# Side-chain substitutions in a minibinder for a thiol-disulfide oxidoreductase

The target was a thiol-disulfide oxidoreductase from Gammaproteobacteria.

Target sequence: MESRNIVIFDGVCNLCNNTVNFIIKRDPKQIFCFTPMQSQAAKDLISRYSLVNGYRDTFFLIKLGKCYTRSDAALEICKDLPAL

Starting minibinder: NHKKKKLKKLIKLLKKIAKSKKFQKKLIKKTGNPNAVKLFEDLLDKLDNFLDNEPYISDSEYDSIESFLVEIVYKVLGKDDPEQLNAMDAPVAQ

Every structure and binding outcome described here was predicted by computation, and none was measured.

## N33→G, Y62→F, E71→L and P91→A

In a word, the prediction for N33→G, Y62→F, E71→L and P91→A was worse, and by a wide margin. The starting design remained the parent sequence, the best so far and the basis for the next variant.

In the parent, binder loop residue N33 hydrogen-bonded to the backbone of target C78 and L81. Binder E71, on helix 4, formed a salt bridge with target R70 and a hydrogen bond with target S71. Glycine and leucine lack the polar side chains for those jobs, and the variant could not be placed confidently on the target. Binder Y62 and P91 had little or no contact, making them less likely culprits.

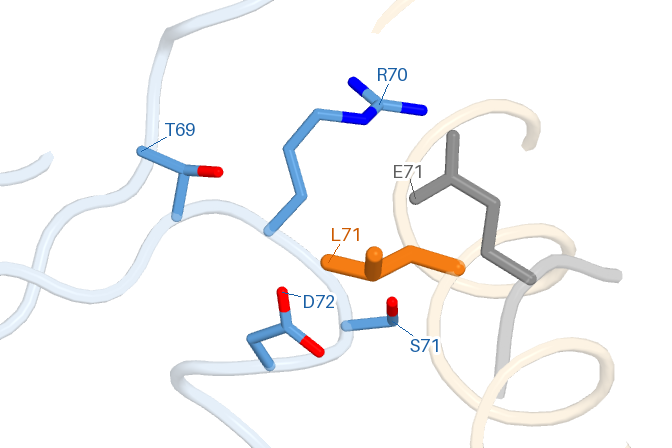
E71→L laid onto the parent's pose, with the old side chain gray, the new one orange and target T69, R70, S71 and D72 blue. Only one of the repeated predictions is pictured each time, with dashes for its possible hydrogen bonds; the description keeps to bonds found in a majority of the models.

## L27→K and E71→D

For L27→K with E71→D, the predicted call was greatly reduced binding. No reliable pose emerged. Aspartate kept the charge of binder E71 but is one carbon shorter, so it may have fallen short of target R70 and S71. Alternatively, replacing helix 2's L27, which only grazed target L75, with a charged residue may have disturbed the binder's own packing.

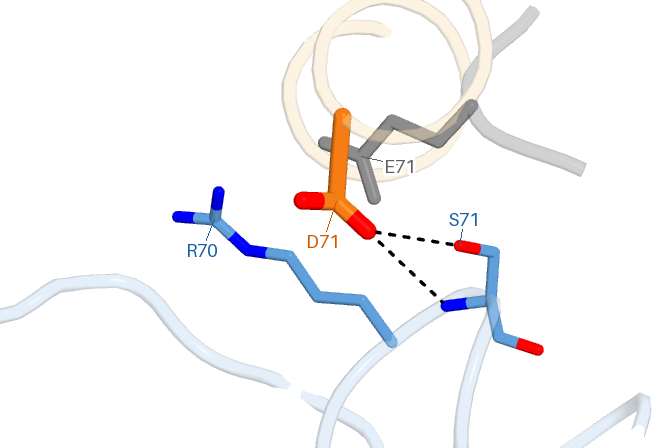
E71→D beside target R70 and S71.

## T31→D and P91→I

Against the target, the T31→D and P91→I form was predicted to perform far worse than the parent sequence. Binder T31, on helix 2, had rested against target C78, while binder P91 had no lasting contact. Burying a carboxylate against an uncharged surface is costly, which makes D31 the likelier cause, though there was no dependable pose to confirm it.

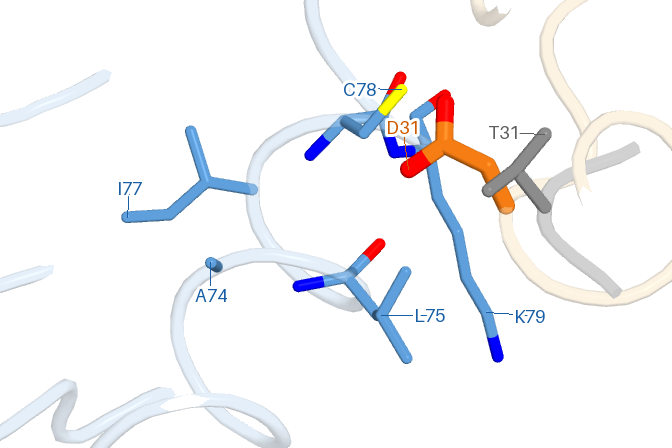
T31→D overlaid on the parent's pose, near target L75, C78 and K79.

## K75→S and A90→S

With K75→S and A90→S, the binder was expected to hold the target much less avidly. Binder K75, on helix 4, had lain along target S71, D72 and L75 and formed a salt bridge with D72. Serine offers neither that reach nor that charge, and the modelled complex became uncertain. Since binder A90 had no steady partner, losing the lysine probably mattered more.

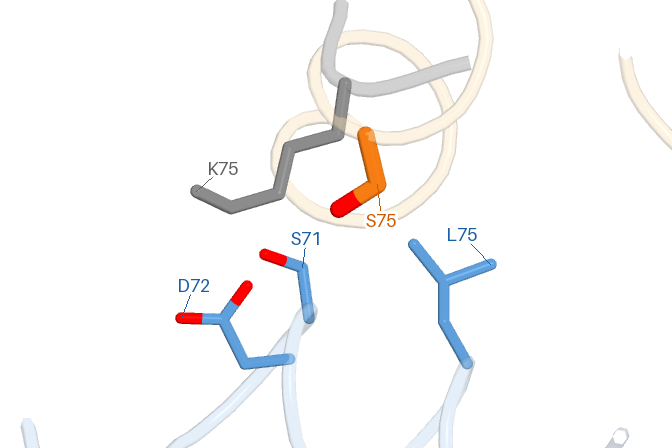
K75→S superimposed on the parent's pose, with target S71, D72 and L75.

## S67→D and F68→L

The one-word forecast for S67→D with F68→L was better. On helix 4, binder S67 had hydrogen-bonded to target R70, whereas D67 leaned against target R56 and formed a salt bridge with it. Binder L68 kept the phenylalanine's contacts with target R70 and S71 but gave up A74.

An acid plausibly suited this arginine-bearing patch, although neither substitution was tested alone. Both were carried forward into the new parent sequence.

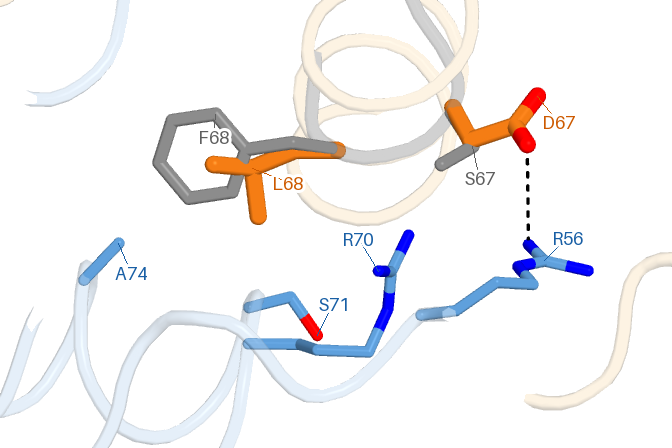
S67→D and F68→L among target R56, R70, S71 and A74.

## N35→D and K38→G

The computed verdict on N35→D with K38→G was essentially no change in binding. On helix 3, binder D35 retained the asparagine's contact with target A83 and also reached L84, hydrogen-bonding to its backbone. Binder position 38 had no persistent contact in either form. Elsewhere, binder K46 lost touch with target N18 and was no longer near the like-charged K25. These shifts brought no net advantage, and the parent stayed.

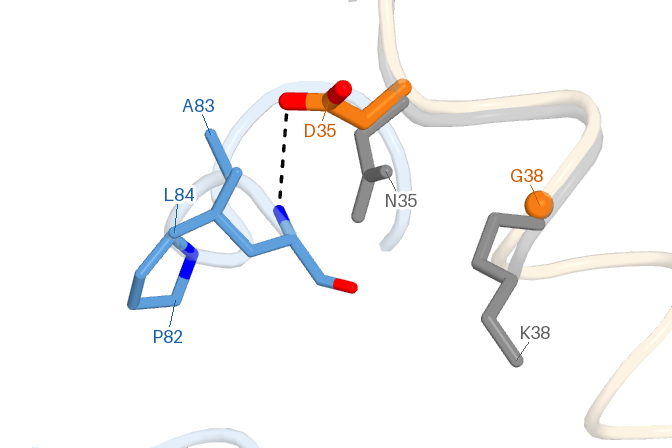
N35→D and K38→G, with target P82, A83 and L84.

## L68→D and P91→V

The form carrying L68→D and P91→V outperformed the parent sequence in the predictions. Binder D68 gave up the leucine's contact with target S71 but stayed against R70, now with a salt bridge. Position 91, on the binder's helix 5, still had no steady contact.

The new charge pair is the most visible explanation, and the gain came even though binder E61 lost its hold on target C13 and the N14 backbone, and binder D67 no longer nestled against target R56. This variant became the parent.

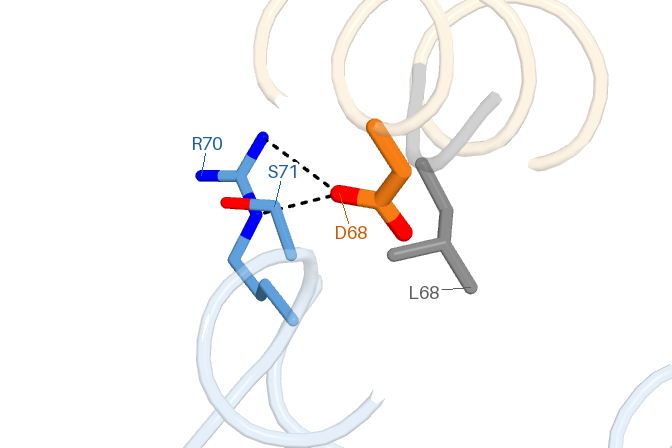
L68→D next to target R70 and S71.

## N33→M and D67→Q

Given N33→M and D67→Q, the binder was predicted to bind far less avidly. Methionine cannot reproduce the asparagine's hydrogen bonds to the backbone of target C78 and L81. Neutral glutamine cannot replace the salt bridges that binder D67 made with target R56 and R70 in this parent. Either loss could explain why no trustworthy pose was found, and neither substitution was kept.

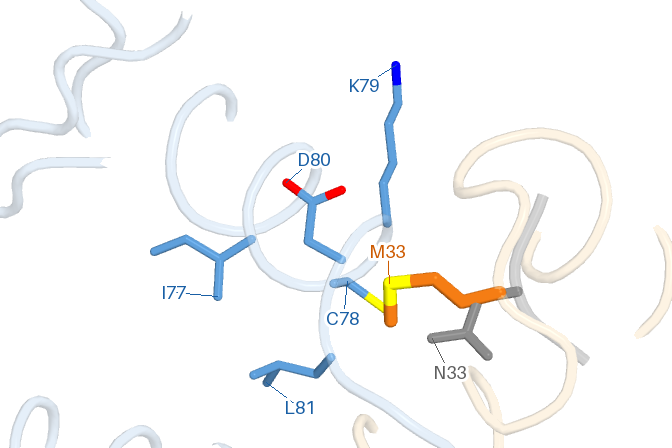
N33→M laid onto the parent's pose, alongside target residues I77 through L81.

## K46→M and L47→F

Summed up in a word, the modelled result of K46→M with L47→F was better. On helix 3, binder K46 had touched target N18 and F22 while holding its positive charge close to target K25. Methionine preserved the contacts without that charge. Next door, binder L47 had only brushed target L15, and the larger phenylalanine settled against it.

Binder D42 also drew against target R26, while binder F50 lost target N18. Less repulsion and fuller hydrophobic packing may both have helped, and the pair entered the parent sequence.

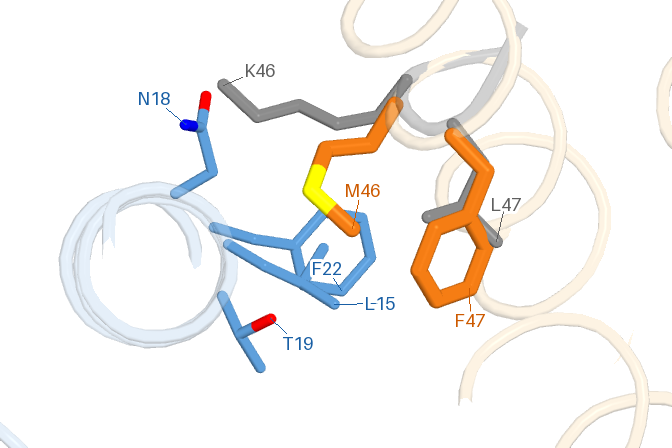
K46→M and L47→F with target L15, N18, T19 and F22.

## N35→Y and E54→Q

For N35→Y with E54→Q, the predicted call was no real effect on binding. Binder Y35 met target A83 just as asparagine had, finding no new partner for its ring. In a binder loop, E54 had hydrogen-bonded to target N14, whereas Q54 only skimmed N14 and N18. That bond appeared dispensable, but the variant was not adopted.

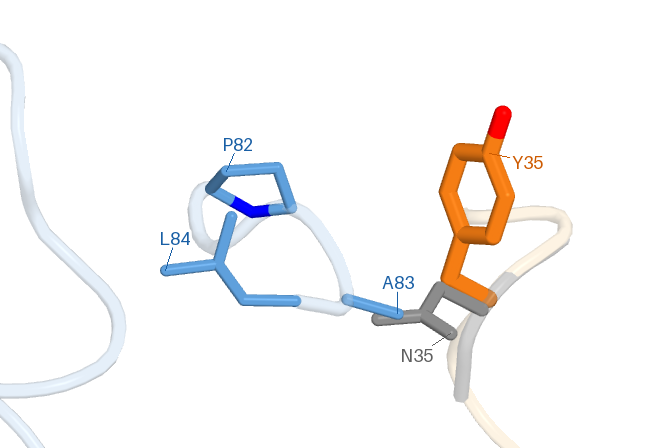
N35→Y near target P82, A83 and L84.

## L39→I, M46→K, D68→F and K75→A

Modelled against the target, the L39→I, M46→K, D68→F and K75→A form fared far worse than the parent sequence. Binder K46 put a positive charge back beside target K25, binder F68 lost the salt bridge to target R70, and binder A75 lost both the bridge to target D72 and the hydrogen bond to S71.

There were gains too: binder I39 reached target F22, F68 reached target S71 and A74, F50 regained target N18, and E71 paired with target R70. The electrostatic penalties probably outweighed these, though the blame could not be divided. The parent was retained.

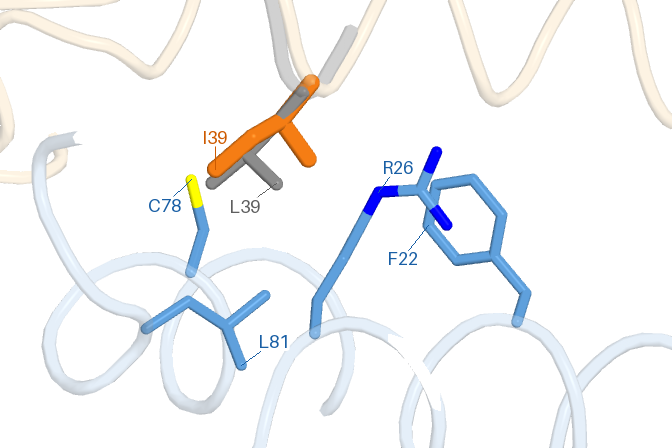
L39→I amid target F22, R26, C78 and L81.

## N33→W and D42→A

With N33→W and D42→A, much weaker binding was expected. Bulky tryptophan replaced the binder asparagine that had bonded to the target backbone. On helix 3, alanine removed an acid that had contacted target F22 and formed a salt bridge with R26. The variant had no convincing docked arrangement and was dropped. Every replacement of N33 had fared this badly, though always alongside other substitutions.

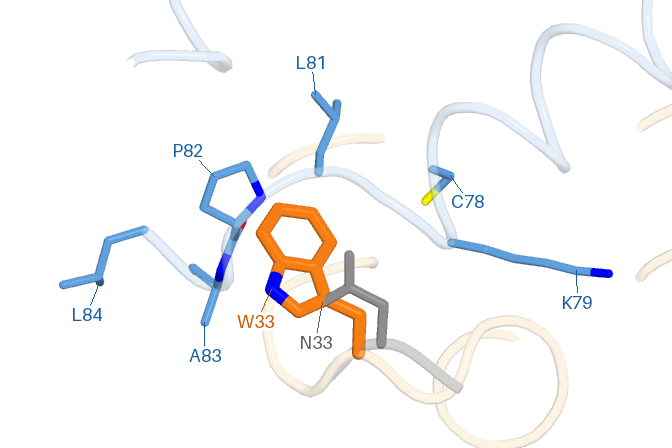
N33→W with target C78, K79 and L81 through L84.

## E61→D and I72→R

The short answer for E61→D with I72→R was a worse prediction. On helix 4, binder D61 made fuller contact with target L15 than glutamate had, and R72 touched target A74 where isoleucine had touched S71. Meanwhile, binder D68 lost target R70, salt bridge included. A long cation introduced near that pair may have disrupted it. The parent sequence stood.

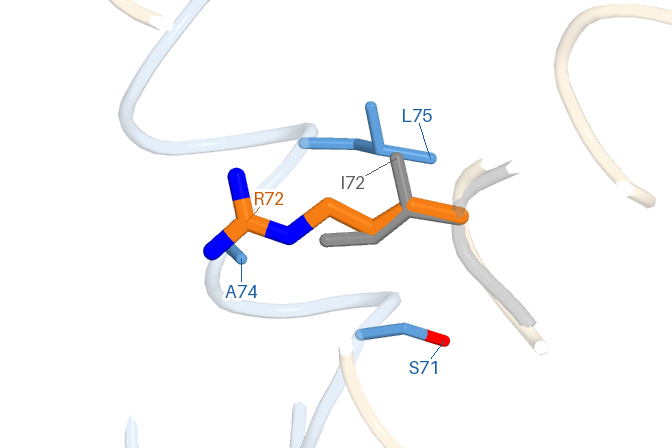
I72→R beside target S71, A74 and L75.

## L39→I and P55→E

The computed call on L39→I with P55→E was that binding stayed about the same. Binder I39, on helix 3, kept target C78 and L81 and added F22, while binder loop position 55 remained without a steady partner. The parent was unchanged. This tolerance suggested that I39 had not driven the earlier decline when it accompanied M46→K, D68→F and K75→A.

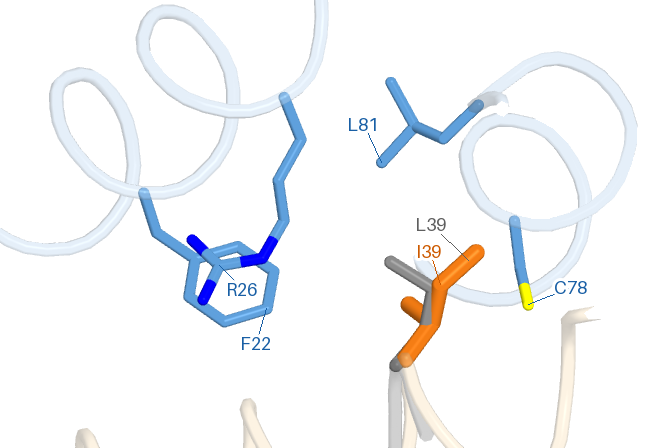
L39→I with target F22, R26, C78 and L81.

## D42→E, F50→Y, D68→L and G78→D

Against the target, the D42→E, F50→Y, D68→L and G78→D form was predicted to do better than the parent sequence. Binder E42 preserved the contacts with target F22 and R26, including the salt bridge. Binder Y50, on helix 3, kept target N14 and L15, added N18 and hydrogen-bonded to the L15 backbone. Binder L68 traded the salt bridge with target R70 for contact with S71, and binder loop position 78 stayed out of steady contact. Elsewhere, binder E61 gained target L15 and binder L39 lost target C78.

All four substitutions were carried forward, with none isolated as the cause. Leucine's return at 68 showed that the acid was not essential there, without proving leucine superior.

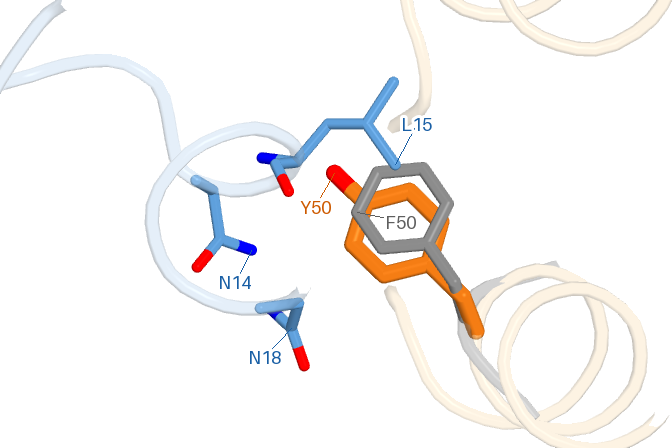
F50→Y alongside target N14, L15 and N18.

## Y50→F and E61→D

With Y50→F and E61→D, the binder was expected to bind about as avidly as before. Binder F50 lost the backbone hydrogen bond but still covered target N14, L15 and N18, and either acid at binder position 61 touched target L15. The tyrosine hydroxyl therefore seemed to add little, leaving the preceding gain without a clear explanation in the contacts. The parent was kept.

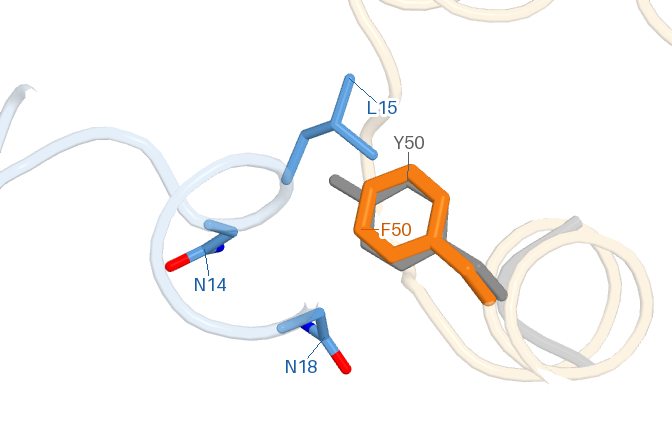
Y50→F with target N14, L15 and N18.

## The resulting design

The best design overall was the D42→E, F50→Y, D68→L and G78→D variant, which ranked far above the start and had a confidently predicted interface. It differed from the start by D42→E, K46→M, L47→F, F50→Y, S67→D, F68→L, G78→D and P91→V.

Final sequence: NHKKKKLKKLIKLLKKIAKSKKFQKKLIKKTGNPNAVKLFEELLDMFDNYLDNEPYISDSEYDSIEDLLVEIVYKVLDKDDPEQLNAMDAVVAQ

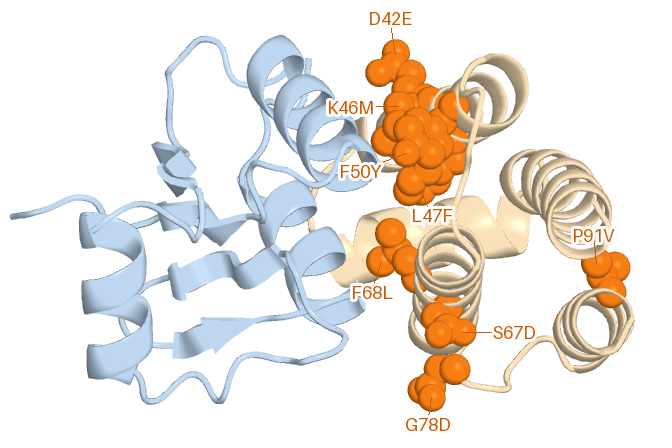
The whole final complex, with the target pale blue, the binder pale orange and side chains that differ from the start as orange spheres.

## What this target wants from a binder

Along binder helix 3, the predictions favored hydrophobic side chains facing target L15, F22 and L81: leucine or isoleucine at 39, methionine at 46 together with phenylalanine at 47, and an aromatic ring at 50. An acid at binder position 42 complemented target R26.

Along helix 4, they favored matched charges, with binder D67 and E71 facing the target's R56 and R70 patch, and binder K75 reaching target D72. Both leucine and aspartate appeared at binder position 68 in improved variants. Near target C78 and L81, the favored designs all kept binder T31 for close packing and N33 for backbone hydrogen bonds.

The predictions argued against a positive charge at binder position 46 or 72, an acid at 31, any of the tested replacements for N33 or E71, and a short side chain at 75. Each warning came from combined substitutions and so remains an inference. Extra contacts alone, as at binder positions 35 and 39, did not ensure better predicted binding.